Substitutions in a minibinder against a Chloroflexota glycogen-binding domain protein

The target was the AMP-activated protein kinase glycogen-binding domain-containing protein from Chloroflexota.

Target sequence: MISGTITESDETDEDWKSQTYVVEVREGFQYFFDLTALDGDVVGVWSPDLGDYIIEVSPSVTTRSVPYVFSEGGKQELFIQSPAPHVPSPFTFKIWSPR

Starting binder sequence: MSEAERVLDRLQALVEEFADLVDRRAPAEEIAEIREKIHATHREFKEAAEGGVSPSVEKRLKETLRMVRRTRFKLMMQ

The two are predicted to dock like this:
């Protein structure tokens, strides 16, 4: 589990602030992505593998858990992001697999 | 025109349709369908682009995916 905060000092991608995480995954294996916005901000996890957000949370749904299967194994970059006007955006993030 | 460029043309059209559907507050079922088509077409692009693509094609892909991100943000705020 990672606890962090997306801030004004993080990398800017257009109007969004972003932190990059690298995880080692197995192709075809089901993972769960748990994401919580501690202050109820918009926070999302973008995956280049999907070309989209795997999971996002917002003021109306501040914590979620979603299943995901990667199409390719190995090291995957994940970008945890929040819109710049909304930072600082504290969050918790966990990727895990059931046995 | 390369296969990757043809797939990218289709991807761009789908992403533009996604943006239009979100702007018009289309039913969730239509939003889910276009998102699935986008994901599938993105996979096709990655397969077609295994040998590499020109910098201009790479730029077009990045711009297309940024539109997905902006559209998703718009959807979340509705």
């Amino acid at each position: 589990m990672i606890s962090g905060t997306i801030t004004e000092s993080d990398e800017t991608d257009e109007d969004w602030k972003s932190q990059t995480y690298v995880v080692e995954v197995r192709e075809g294996f089901q993972y769960f992505f748990d994401l919580t916005a501690l202050d109820g901000d918009v926070v999302g996890v973008w995956s280049p593998d999907l070309g989209d957000y795997i999971i996002e949370v917002s003021p109306s749904v501040t914590t979620r858990s979603v299943p995901y299967v990667f199409s390719e194994g190995g090291k995957q970059e994940l970008f945890i992001q929040s819109p710049a006007p909304h930072v600082p955006s504290p969050f918790t993030f966990k990727i895990w697999s059931p046995r | 025109m390369s296969e990757a460029e043809r797939v990218l043309d289709r991807l761009q059209a789908l992403v533009e349709e996604f943006a239009d559907l979100v702007d018009r507050r289309a039913p969730a079922e239509e939003i889910a369908e276009i998102r699935e088509k986008i994901h599938a077409t993105h996979r096709e692009f990655k397969e077609a682009a295994e040998g590499g693509v020109s910098p201009s094609v790479e730029k077009r892909l990045k711009e297309t995916l940024r539109m997905v991100r902006r559209t998703r943000f718009k959807l979340m705020m509705q």

All structures and outcomes here were computed, and none was measured.

Candidate 1 made the substitutions L65F/R69F in helix 3 of the starting binder. L65 had rested against target W46 and G51, while R69 had formed a salt bridge with target D13 and lain against W16, W46 and Y53. Following L65F/R69F, the binder was predicted to bind less tightly, so the start remained the running best. No reliable bound arrangement emerged. Lost charge or added bulk could have been responsible.

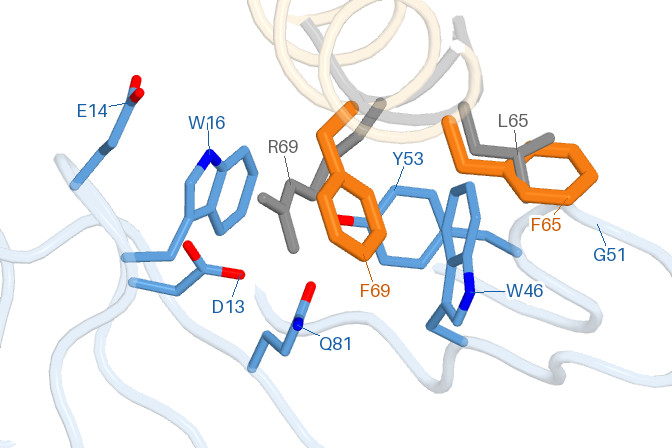
L65F/R69F near target D13, W16, W46 and Y53, with old side chains gray, new ones orange and target residues blue. Here and below, any dashes link polar atoms that lie close in one sampled model; the text goes by what most predictions agree on, which may be fewer bonds.

Candidate 2 was H42F in helix 2, where the histidine had only grazed the target loop from P48 to G51. If H42F was made, the binder was expected to bind about equally well, and the change was not kept. The phenylalanine settled against target L50 and G51, but this extra packing apparently added little.

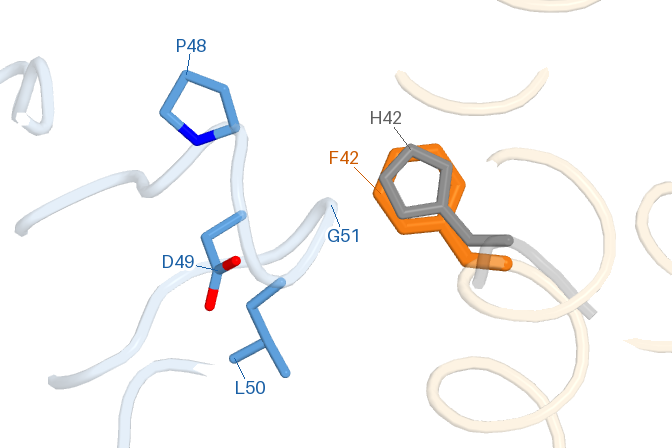
H42F beside target P48, D49, L50 and G51.

Candidate 3, R35Y/R69L, replaced the arginines that had paired with target D52 and D13, respectively. Basically, R35Y/R69L pushed predicted binding sharply downward and was dropped. The binder could not be placed with confidence, plausibly because it had lost positive charges facing an acidic surface.

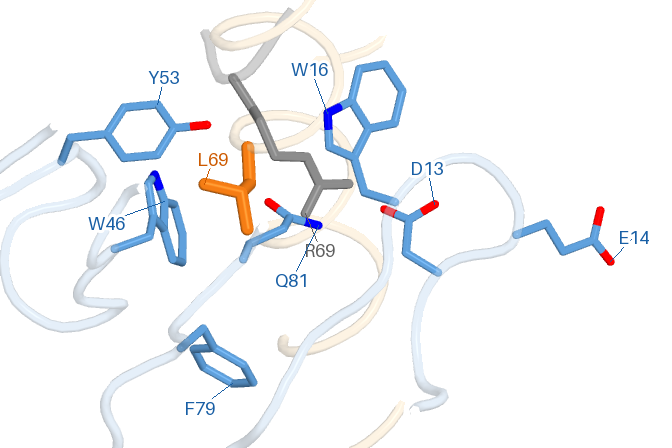
R69L near target D13, W16, W46 and Y53.

Candidate 4 was M76T in helix 3, where the methionine had leaned on target V42 and E56. In simulations of the complex, the M76T variant was predicted to bind about as favorably as the running best, which stayed unchanged. The shorter threonine only brushed target E56 and S58, suggesting that the methionine's packing was dispensable.

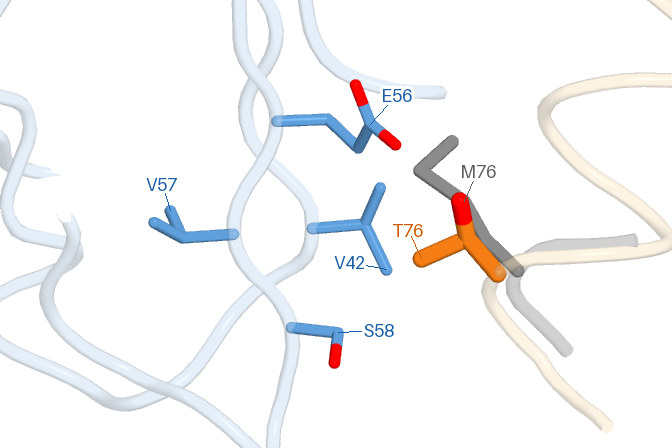
M76T beside target V42, E56, V57 and S58.

Candidate 5 was H39V/R69L. H39, in helix 2, had touched target L50 and hydrogen-bonded to D52, and R69 had spanned target D13 and the nearby aromatic rings. Following H39V/R69L, the binder was predicted to bind far less tightly, and the pair was discarded. The complex had no dependable geometry. Neither aliphatic replacement could supply the original polar interactions, a likely cause of the loss.

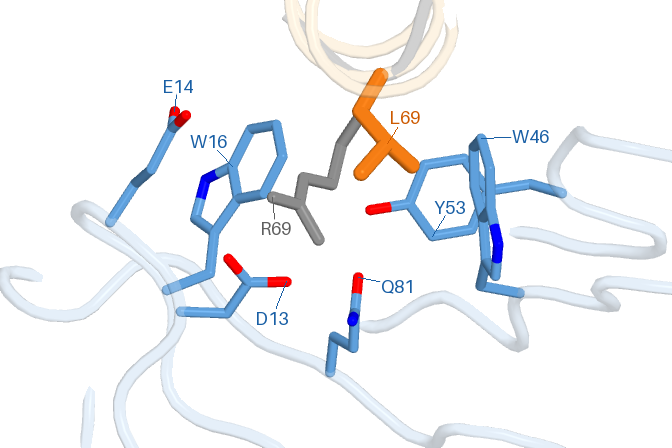
R69L, with the variant laid onto the earlier design's pose, near target D13, W16, W46 and Y53.

Candidate 6, R35F/R69K, changed the binder's salt-bridge partners for target D52 and D13. If R35F/R69K was made, the binder was expected to bind much worse, so both arginines stayed. Its placement was again uncertain. Lysine kept the charge but lacked arginine's flat guanidinium group, which suits aromatic neighbors, although R35F could equally have caused the decline.

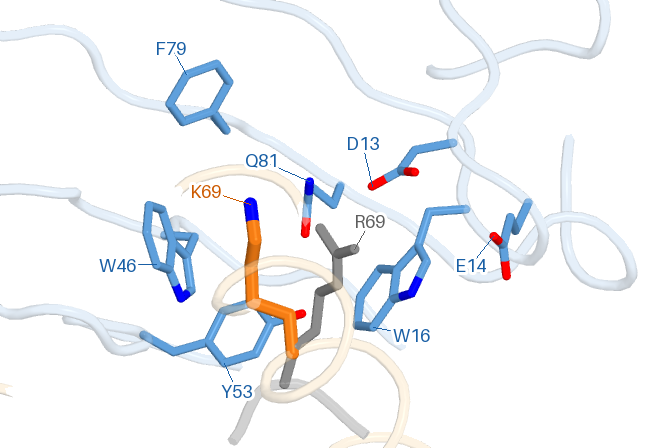
R69K near target D13, W16, W46 and Y53.

Candidate 7 was R66N in helix 3, where the arginine had lain against target E14 in a salt bridge. Basically, R66N left predicted binding where it was, and it was not adopted. The asparagine made no lasting contact, and binder R69 lost its packing against target W16. The salt bridge may have been redundant, since binder R70 also paired with target E14.

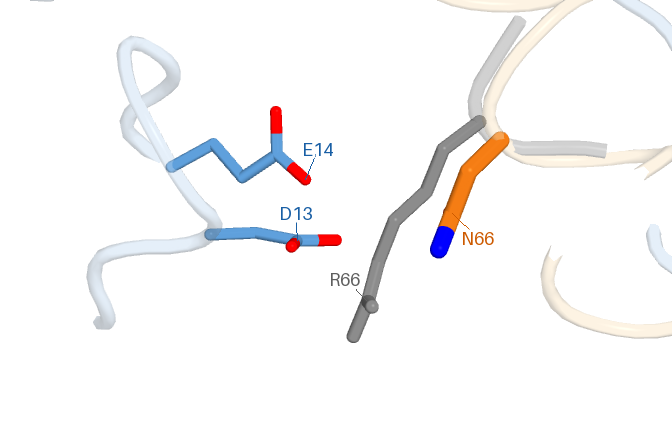
R66N beside target D13 and E14.

Candidate 8 was R69L alone, replacing the side chain that had met target D13, W16, W46 and Y53. In simulations, the R69L variant was predicted to bind less favorably than the running best and was set aside. No trustworthy pose was found. Hydrophobicity alone seemed unable to replace the arginine's combination of charge and packing. The steeper losses with R35Y or H39V added suggested that those substitutions had done further harm.

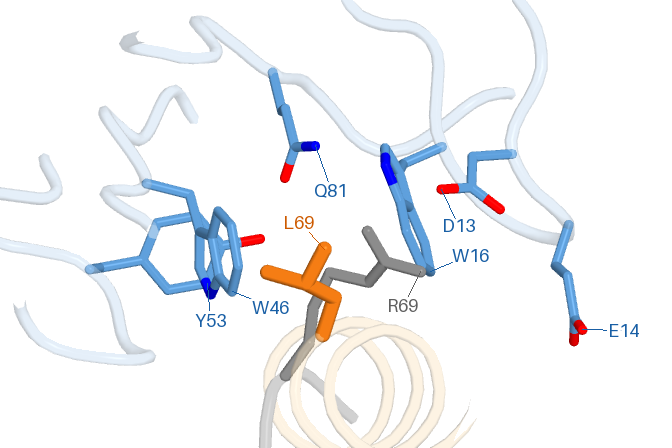
R69L among target D13, E14, W16, W46 and Y53.

Candidate 9 was F73V in helix 3, where the ring had sat against target W16 and P83. Following F73V, the binder was predicted to bind about as tightly as the running best, and F73 stayed. Valine still reached target W16, which was perhaps all the packing needed there.

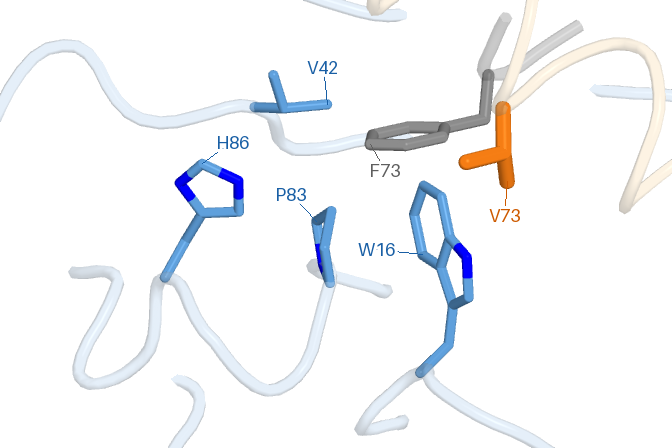
F73V near target W16, V42, P83 and H86.

Candidate 10 was V68E/R72H in helix 3. V68 had contacted target W46, while R72 had formed salt bridges with target D52 and E56 and touched Y53. If V68E/R72H was made, the binder was expected to bind far worse, and neither change was kept. No convincing complex formed. A carboxylate against tryptophan on an acidic surface was a plausible liability, but its effect was not separated from the histidine's.

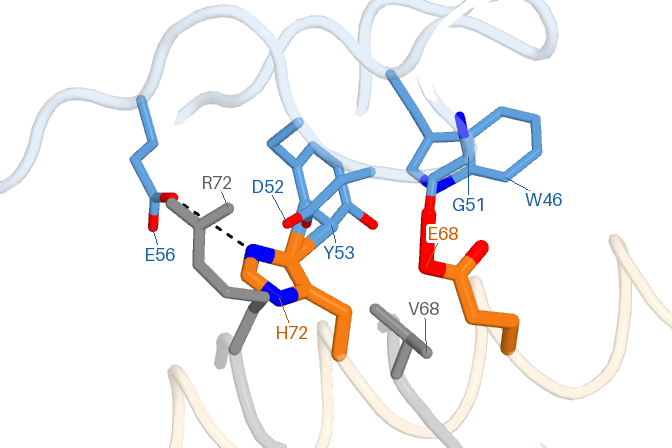
V68E/R72H near target W46, D52, Y53 and E56.

Candidate 11 was H42Y, at the histidine that had skimmed the target loop from P48 to G51. Basically, H42Y pushed predicted binding upward, and this variant became the running best. The tyrosine lay against target L50 and G51 and hydrogen-bonded to the backbone of P48, while binder F73 gained contact with target Y53. Since phenylalanine had packed similarly without benefit, the hydroxyl probably made the difference.

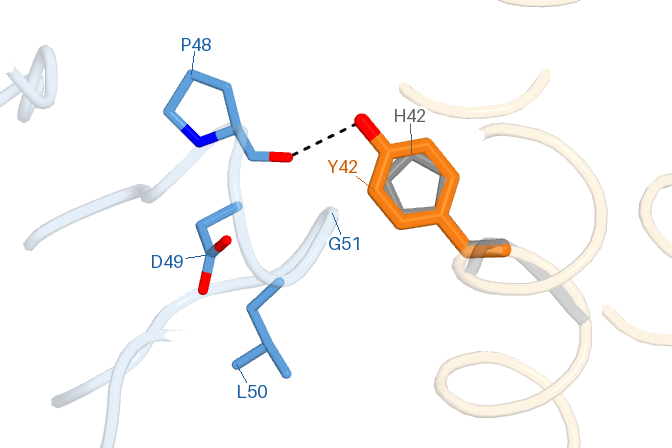
H42Y beside target P48, D49, L50 and G51.

Candidate 12 added R35K/L65I to the H42Y design. R35 had paired with target D52, and L65 had covered target W46 and G51. In simulations, the R35K/L65I variant was predicted to bind less favorably than the running best and was dropped. Lysine scarcely reached target D52, and isoleucine retained W46 but lost G51. Either the shorter reach or the altered branching could have mattered.

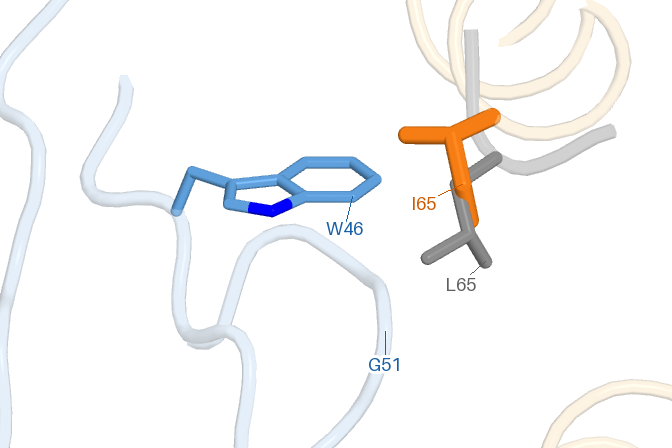
L65I beside target W46 and G51.

Candidate 13 added M67L/F73Y to the H42Y design. M67, in helix 3, had made no persistent target contact, and F73 had by then been touching target W16, V42 and Y53. Following M67L/F73Y, the binder was predicted to bind more tightly, and both changes were carried forward. Y73 met target W16, V42 and P83 and hydrogen-bonded to H86, while L67 also lacked a lasting contact. Binder R66 and R69 gained salt bridges with target D13 and E14, respectively, while binder R69 lost its packing with target W46 and binder M77 with target H86. The new hydrogen bond was a plausible explanation, though neither substitution was tested alone.

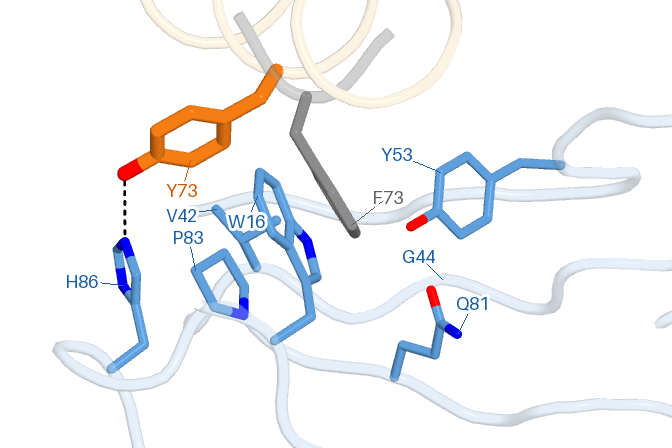
F73Y near target W16, V42, Y53, P83 and H86.

Candidate 14 was H39I, at the histidine that had touched target L50 and hydrogen-bonded to D52. If H39I was made, the binder was expected to bind far worse, so H39 stayed. Isoleucine kept only the L50 contact. Binder R69 regained target W46, and binder M76 lost target S58. The likely cost was leaving the D52 carboxylate beside a nonpolar group in place of a hydrogen-bond partner.

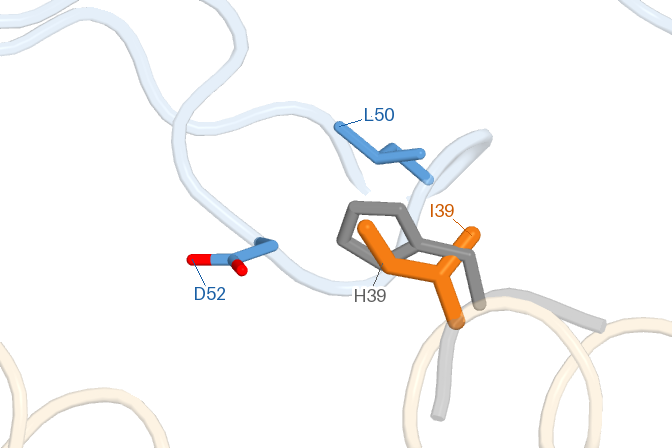
H39I beside target L50 and D52.

Candidate 15 was R72A, at the arginine that had bridged target D52 and E56 and lain against Y53 and E56. Basically, R72A pushed predicted binding strongly upward, giving a new running best. Alanine touched only target Y53. Binder R35 gained a salt bridge with target E56, binder R70 reached target W16, and binder M76 exchanged target V42 for V57. Removing a long side chain may have relieved crowding and let the helices seat better, with R35 serving both acids.

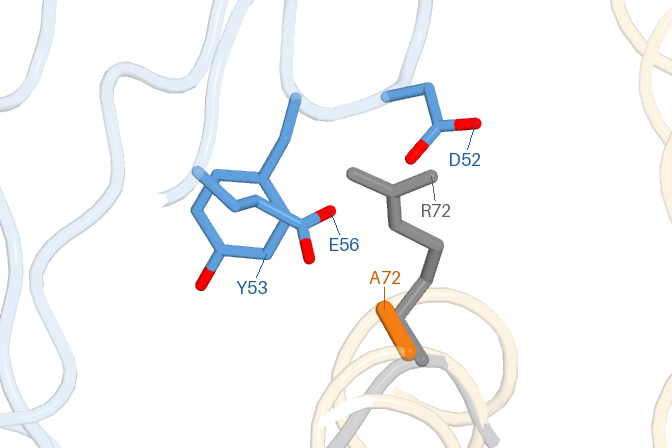
R72A beside target D52, Y53 and E56.

Candidate 16 added K46R in helix 2, where the lysine had engaged both the side chain and backbone of target D49. In simulations, the K46R variant was predicted to bind about as favorably as the running best and was not kept. Arginine preserved those contacts and added a hydrogen bond to the target P48 backbone and a salt bridge with target E72. Binder R43 also engaged target D49 and Y68. These added contacts did not explain the unchanged outcome.

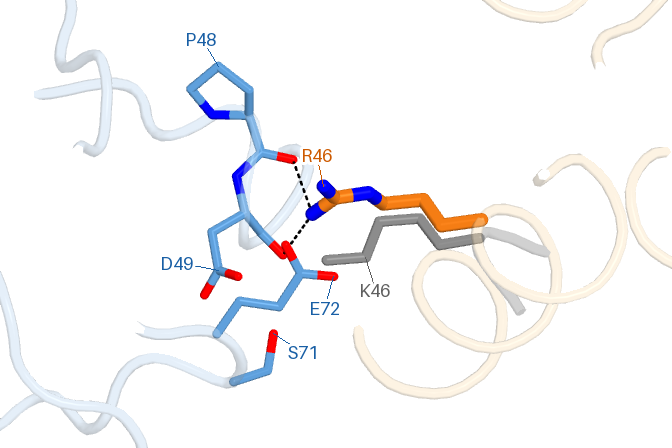
K46R near target P48, D49, S71 and E72.

Candidate 17 was R69L/R70S. R69 had engaged target D13, E14, W16, W46 and Y53, and R70 had paired with target E14 and touched W16. Following R69L/R70S, the binder was predicted to bind far less tightly, and the running best stood. No reliable pose remained, probably because the acidic and aromatic patch had lost well-matched partners.

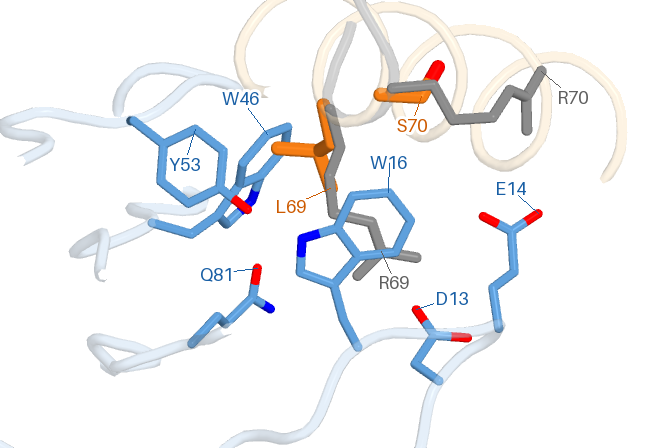
R69L/R70S, with the variant laid onto the earlier design's pose, near target D13, E14, W16, W46 and Y53.

The best design overall was candidate 15, which carried H42Y/M67L/R72A/F73Y and was predicted to bind far better than the start, with a confidently modelled interface.

Final binder sequence: MSEAERVLDRLQALVEEFADLVDRRAPAEEIAEIREKIHATYREFKEAAEGGVSPSVEKRLKETLRLVRRTAYKLMMQ

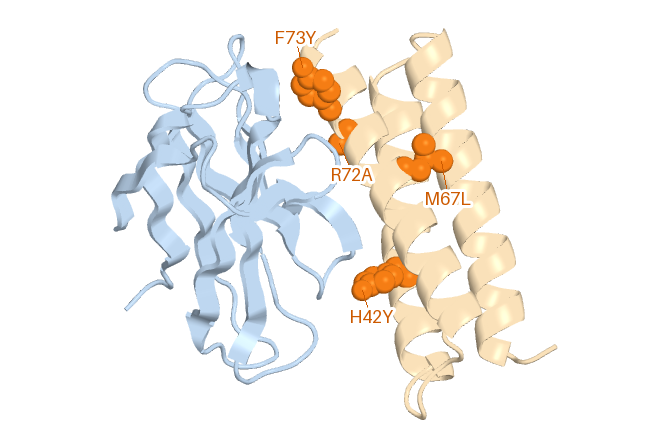
The whole final complex, with the target pale blue, the binder pale orange and side chains that differ from the start as orange spheres.

The predictions favored a binder that met this target's acidic and aromatic surface with well-placed arginines and hydrogen-bonding rings. The interface appeared to depend on arginine at binder position 69, against target D13, E14, W16, W46 and Y53, and on histidine at 39, against target D52. Arginine at 35, leucine at 65 and valine at 68 looked worth keeping, although each was changed only in a pair. Tyrosine was favored at 42, where it reached the target P48 backbone, and probably at 73, where it reached target H86. At 72, a small alanine was strongly favored over arginine despite the salt bridges given up.

Binder positions 46, 66 and 76 tolerated the substitutions tried, with no predicted gain. The predictions argued against nonpolar replacements at 39 and 69 and, less certainly, against an acid at 68 or lysine in place of arginine at 35 or 69.